# Editing a minibinder against Arp2/3 complex subunit 3

The target is actin-related protein 2/3 complex subunit 3 from Neoptera.

Target sequence: MPAFHSSFLKPLEIIGNTAILPIKTQFTGPAPLDVSQDTDIIDEALYYFRANVFFRTYEIKSEADRLLIYITLYITECLKKLQRCSNKSQGQNEMYSLAISRFDIPGDPGFPLNSVYGKPQSQKEADFLRGYLTQVRQETGLRVCEKVFGEDGKPSKWWLCFAKRKFMDKSLSGPGQ

Starting binder: MEVKLSKEELKDLEEQLKEIASDFSIDDLEEFAEIFKKEFPIVNPEHKKFLDRFFKKQLSLYKK

Every structure and change in binding described here is a computer prediction, not a measurement.

## Round 1

Put simply, changing binder isoleucine 20 to glutamate and glutamate 31 to valine is predicted to make binding far weaker. In the parent, the best design so far, Ile20 nestles among target Phe54, Cys161, Phe162 and Arg165, while Glu31 lies against target Trp158. The variant cannot be placed reliably, so its contacts are unknown. Burying a charge in a largely hydrophobic site is a likely cause, although the edits are not separated. The parent stays.

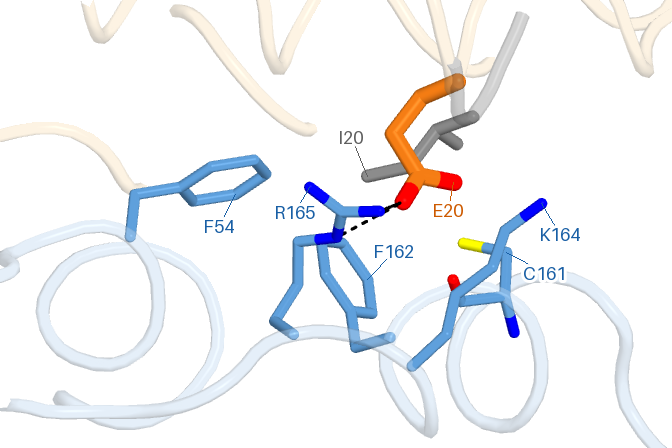
Isoleucine 20 to glutamate near target Phe54, Cys161, Phe162 and Arg165, with the old side chain gray, the new one orange and target residues blue. Dashes in these pictures mark polar contacts in a single prediction; the discussion ignores those that don't recur across predictions.

## Round 2

Changing methionine 1 to glycine, valine 3 to lysine and aspartate 28 to glutamate is expected to render the binder more potent than its parent. Position 1 has no lasting contact either way. Position 3 gives up packing and a backbone hydrogen bond with target Met1, and only grazes target Pro2. In helix 2, Glu28 retains the salt bridge to target Lys157 and the packing against target Trp158. Its extra methylene may make both easier to reach, but the contacts show no clear source for the gain. All three edits carry forward.

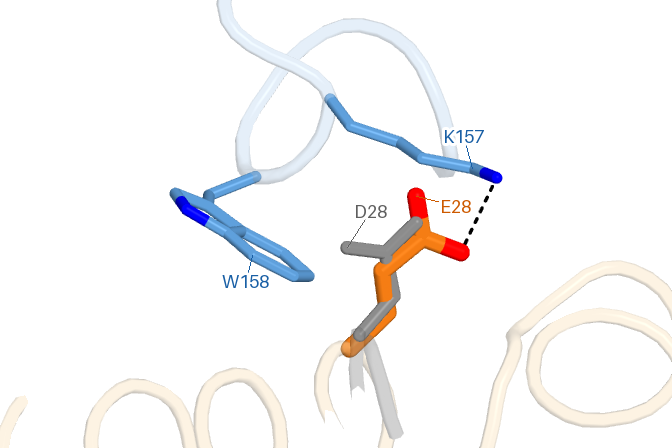
Aspartate 28 to glutamate beside target Lys157 and Trp158.

## Round 3

Where glutamate 9 goes to methionine and glutamate 39 to serine, predicted affinity is roughly preserved. Position 9, previously free, now meets target Met1. Ser39 loses the glutamate's salt bridge to target Arg50, while binder Gln16 gains a hydrogen bond to target Arg165. Either the bridge contributes little or the gains offset it. The parent is kept.

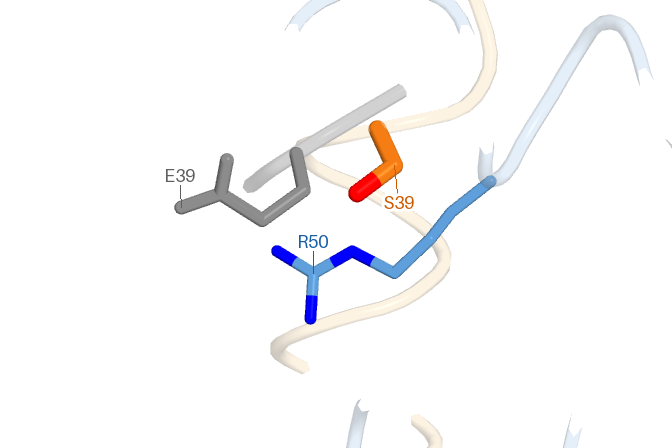
Glutamate 39 to serine beside target Arg50.

## Round 4

Changing lysine 3 to leucine, phenylalanine 24 to leucine and isoleucine 42 to glutamine makes the modelled binder stick less tightly. Leu3 improves contact with target Pro2 and Phe4, while position 42 loses its faint touch on Phe4. The loop residue Phe24 covers target Lys157, Trp158 and Cys161, whereas Leu24 merely brushes Lys157. Losing the broad ring plausibly outweighs the new packing, and the edits are dropped.

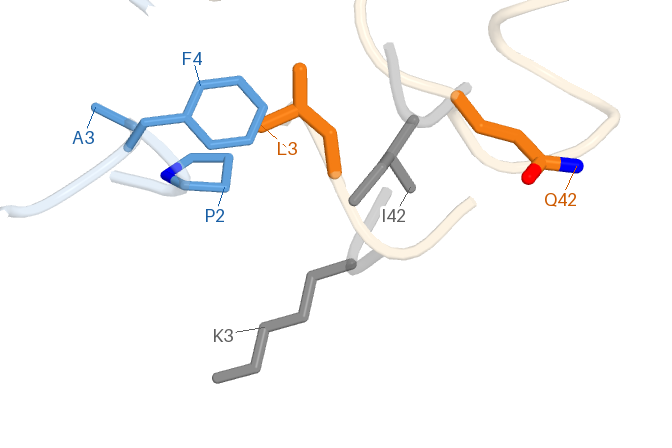
Lysine 3 to leucine and isoleucine 42 to glutamine near target Pro2, Ala3 and Phe4, with the parent overlaid on the new pose.

## Round 5

Changing phenylalanine 36 to leucine and proline 41 to valine is expected to leave the binder about as potent as its parent. Leu36, in helix 2, keeps target Phe162 but loses target Phe54, which binder Phe40 now contacts, perhaps in compensation. Val41 gives up the proline's contacts with target Phe4, Tyr47 and Tyr48 at little apparent cost. Neither edit is retained.

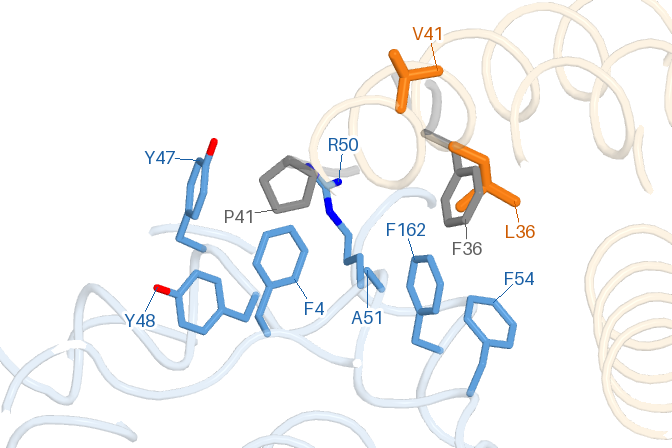
Phenylalanine 36 to leucine and proline 41 to valine near target Phe4, Tyr47, Tyr48, Phe54 and Phe162.

## Round 6

Where leucine 5 goes to aspartate and phenylalanine 24 to lysine, computed affinity slips. Asp5 loses the leucine's contact with target Phe55, and Lys24 keeps only target Trp158 from the ring's former partners. Both edits put a charge in place of a hydrophobic loop contact, so either could be responsible. The parent stands.

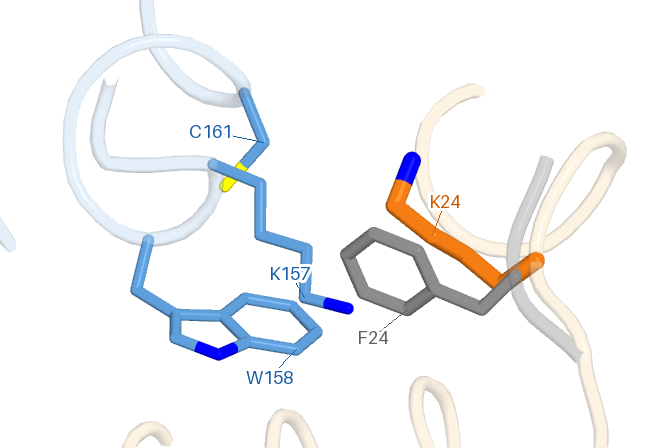
Phenylalanine 24 to lysine beside target Lys157, Trp158 and Cys161.

## Round 7

Changing glutamate 2 to tyrosine, phenylalanine 24 to tyrosine and isoleucine 42 to valine is predicted to loosen the binder's hold. Position 2 shifts a glancing contact from target Pro2 to Ala3, and position 42 no longer grazes target Phe4. Tyr24 meets the same residues as Phe24. Its hydroxyl may be awkward to accommodate, but the contacts do not explain the loss. The edits are discarded.

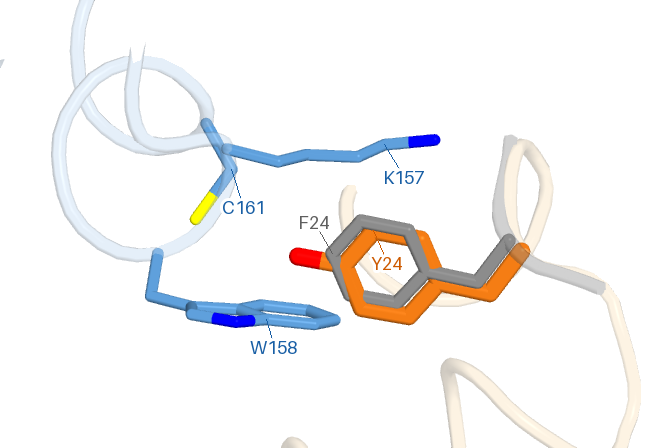
Phenylalanine 24 to tyrosine beside target Lys157, Trp158 and Cys161.

## Round 8

Changing glutamate 31 to glutamine and glutamate 39 to alanine renders the modelled binder more potent than its parent. Gln31 still rests on target Trp158, though without the glutamate's hydrogen bond. Ala39 lies against target Arg50 with no salt bridge, and binder Gln16 again gains a hydrogen bond to target Arg165. Together with round 3, this suggests that the Arg50 bridge is dispensable. Neutral side chains on this part of helix 2 may cost less to remove from water. Both edits carry forward.

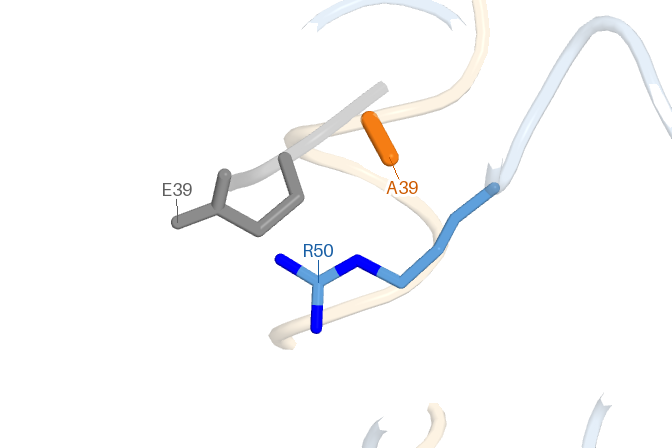
Glutamate 39 to alanine beside target Arg50.

## Round 9

Where glutamine 16 goes to glutamate and glutamate 28 to aspartate, predicted affinity falls sharply. In helix 1, Gln16 hydrogen-bonds to target Arg165 and to the backbone of target Phe54. Glu16 forms a salt bridge with Arg165 but loses the backbone bond, probably because a carboxylate cannot donate a hydrogen bond as an amide does. Asp28 keeps the existing contacts, though its shorter reach may also matter. The parent stays.

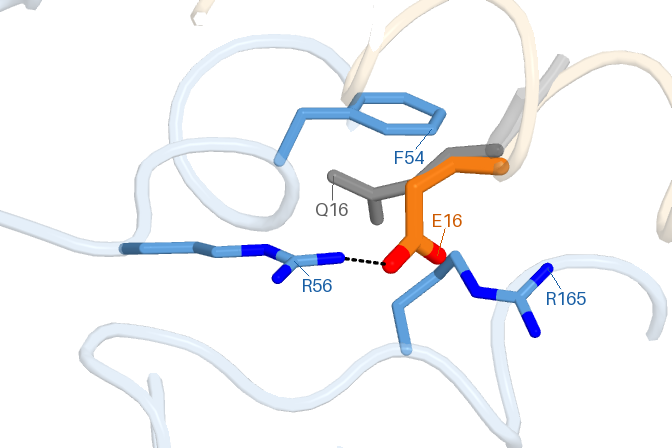
Glutamine 16 to glutamate among target Phe54, Arg56 and Arg165.

## Round 10

Put simply, changing glutamate 2 to histidine and glutamate 19 to glutamine makes the modelled binder stick less tightly. His2 loses only a faint contact with target Met1. On helix 1, Gln19 replaces the salt bridge to target Arg165 with a hydrogen bond, so lost charge pairing seems the likelier cause. Neither edit is kept.

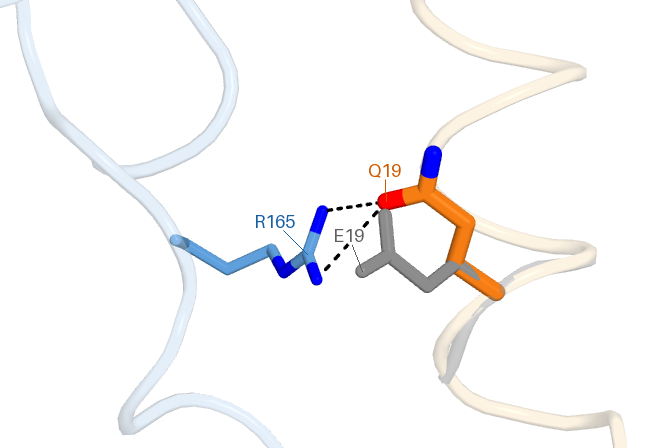
Glutamate 19 to glutamine beside target Arg165.

## Round 11

Changing leucine 5 to tyrosine and glutamate 9 to phenylalanine is expected to render the binder more potent. Tyr5 keeps the leucine's packing against target Pro2 and Phe55 and adds a hydrogen bond to the Pro2 backbone. In helix 1, Glu9 only skims target Thr57, whereas Phe9 joins Tyr5 against Phe55. The two rings probably shield that hydrophobic side chain more fully. The pair carries forward.

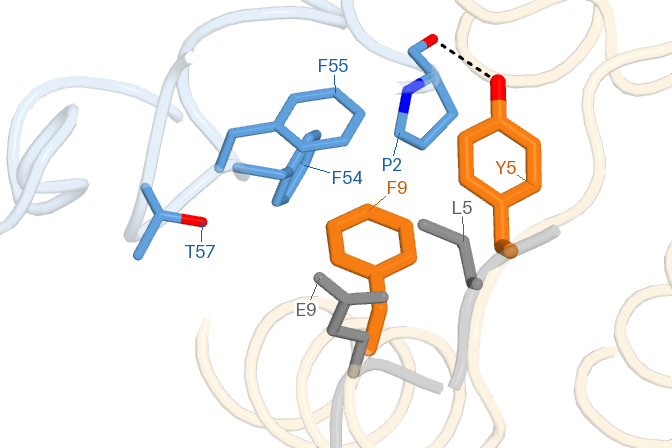
Leucine 5 to tyrosine and glutamate 9 to phenylalanine near target Pro2, Phe54, Phe55 and Thr57.

## Round 12

Where glutamate 19 goes to aspartate, aspartate 23 to serine and valine 43 to alanine, computed affinity slips. Loop positions 23 and 43 make no persistent target contact before or after. Asp19 still pairs with target Arg165 and now lies against it, but binder Gln16 loses its hydrogen bond to that arginine. The shorter acid may draw the arginine out of position. The parent is kept.

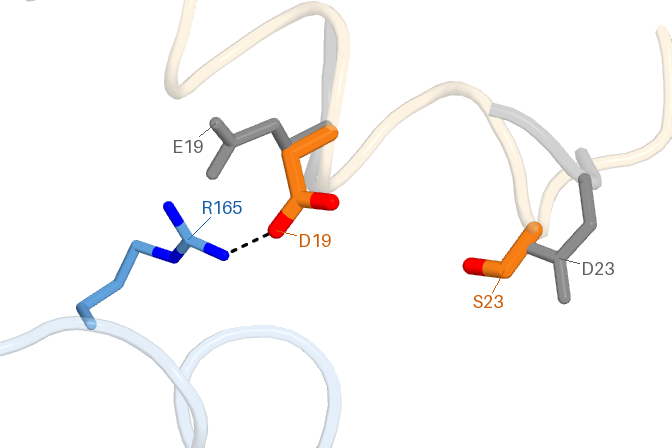
Glutamate 19 to aspartate and aspartate 23 to serine, shown with target Arg165.

## Round 13

Changing tyrosine 5 to alanine, phenylalanine 9 to aspartate and glutamate 28 to aspartate is predicted to make the binder stick far less tightly. Ala5 loses the tyrosine's contacts, and Asp9 merely brushes target Met1. Binder Phe40 also leaves target Phe55, although binder His47 gains contact with target Pro2. Uncovering Phe55 is a likely cause. Asp28 keeps its contacts but, as in round 9, may share the blame. The edits are dropped.

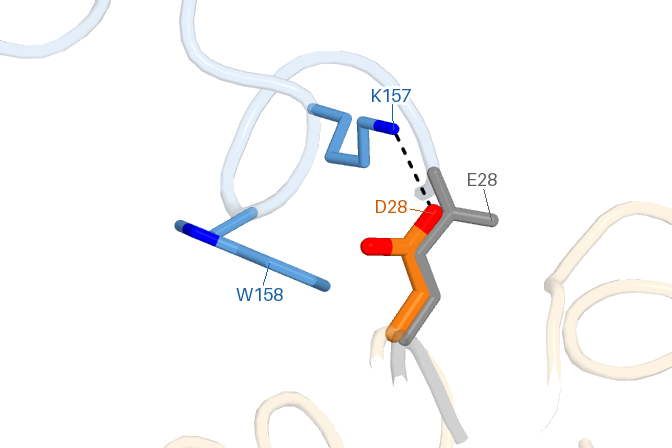
Glutamate 28 to aspartate beside target Lys157 and Trp158.

## Round 14

Changing glutamate 19 to glutamine and glutamate 28 to valine renders the modelled binder far less potent than its parent. Gln19 hydrogen-bonds to target Arg165 and Val28 rests against target Lys157 and Trp158, but both salt bridges disappear. Binder Phe24 also loses Lys157 and Trp158, and binder Tyr5 loses its hydrogen bond to target Pro2. The bridges may therefore help seat the rest of the interface. The parent stands.

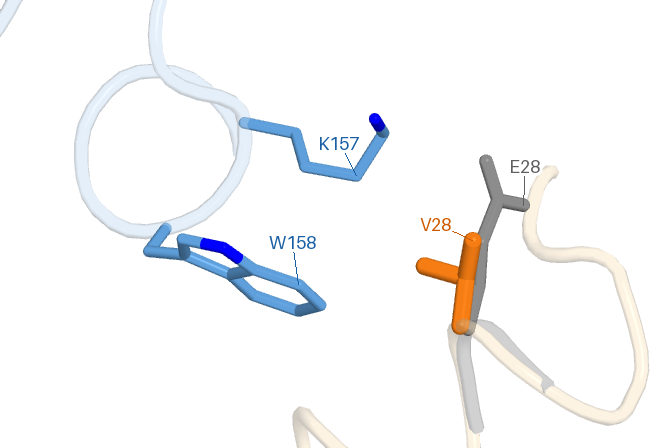
Glutamate 28 to valine beside target Lys157 and Trp158.

## Round 15

Where glutamate 19 goes to aspartate and histidine 47 to leucine, predicted affinity declines. Position 47, in helix 3, has no stable contact in either form. Asp19 keeps the bridge to target Arg165, but binder Gln16 again loses its bond there. Binder Tyr5 loses its bond to target Pro2, and binder Phe24 leaves target Cys161. New packing by binder Phe36, Pro41 and Ile42 apparently fails to compensate. The resemblance to round 12 suggests that length matters at position 19. Neither edit is kept.

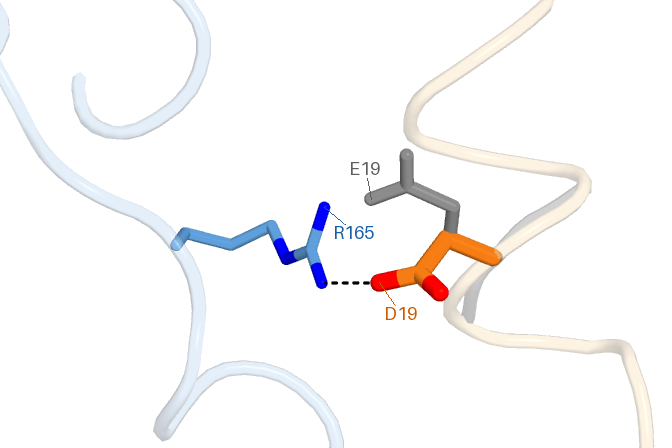
Glutamate 19 to aspartate beside target Arg165.

## What the target wants

The best design comes from round 11 and is predicted to bind far better than the start, with a confidently modelled interface. It carries Gly1, Lys3, Tyr5, Phe9, Glu28, Gln31 and Ala39.

Final binder: GEKKYSKEFLKDLEEQLKEIASDFSIDELEQFAEIFKKAFPIVNPEHKKFLDRFFKKQLSLYKK

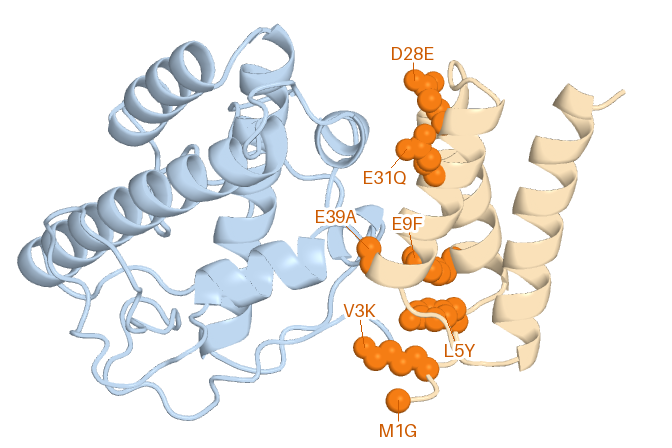
The final complex, with the target pale blue, the binder pale orange and side chains that differ from the start as orange spheres.

Because every round combines edits, the preferences of single positions are inferences. The predictions favor a hydrophobic binder face of Leu13, Leu17, Ile20, Phe24, Phe32, Ile35, Phe36 and Phe40 over target Phe54, Trp158, Cys161 and Phe162. They also favor aromatic rings at binder positions 5 and 9 against target Phe55.

Around this core, they favor a glutamine at binder position 16 to bond with the target Phe54 backbone, and glutamates at 19 and 28 to reach target Arg165 and Lys157. Binder Asp12 pairs with target Arg56 but is untested, and neutral residues suit binder positions 31 and 39.

The predictions argue against placing charge at binder positions 5, 16 or 20, replacing Phe24 even with tyrosine, and shortening or neutralizing Glu19 and Glu28.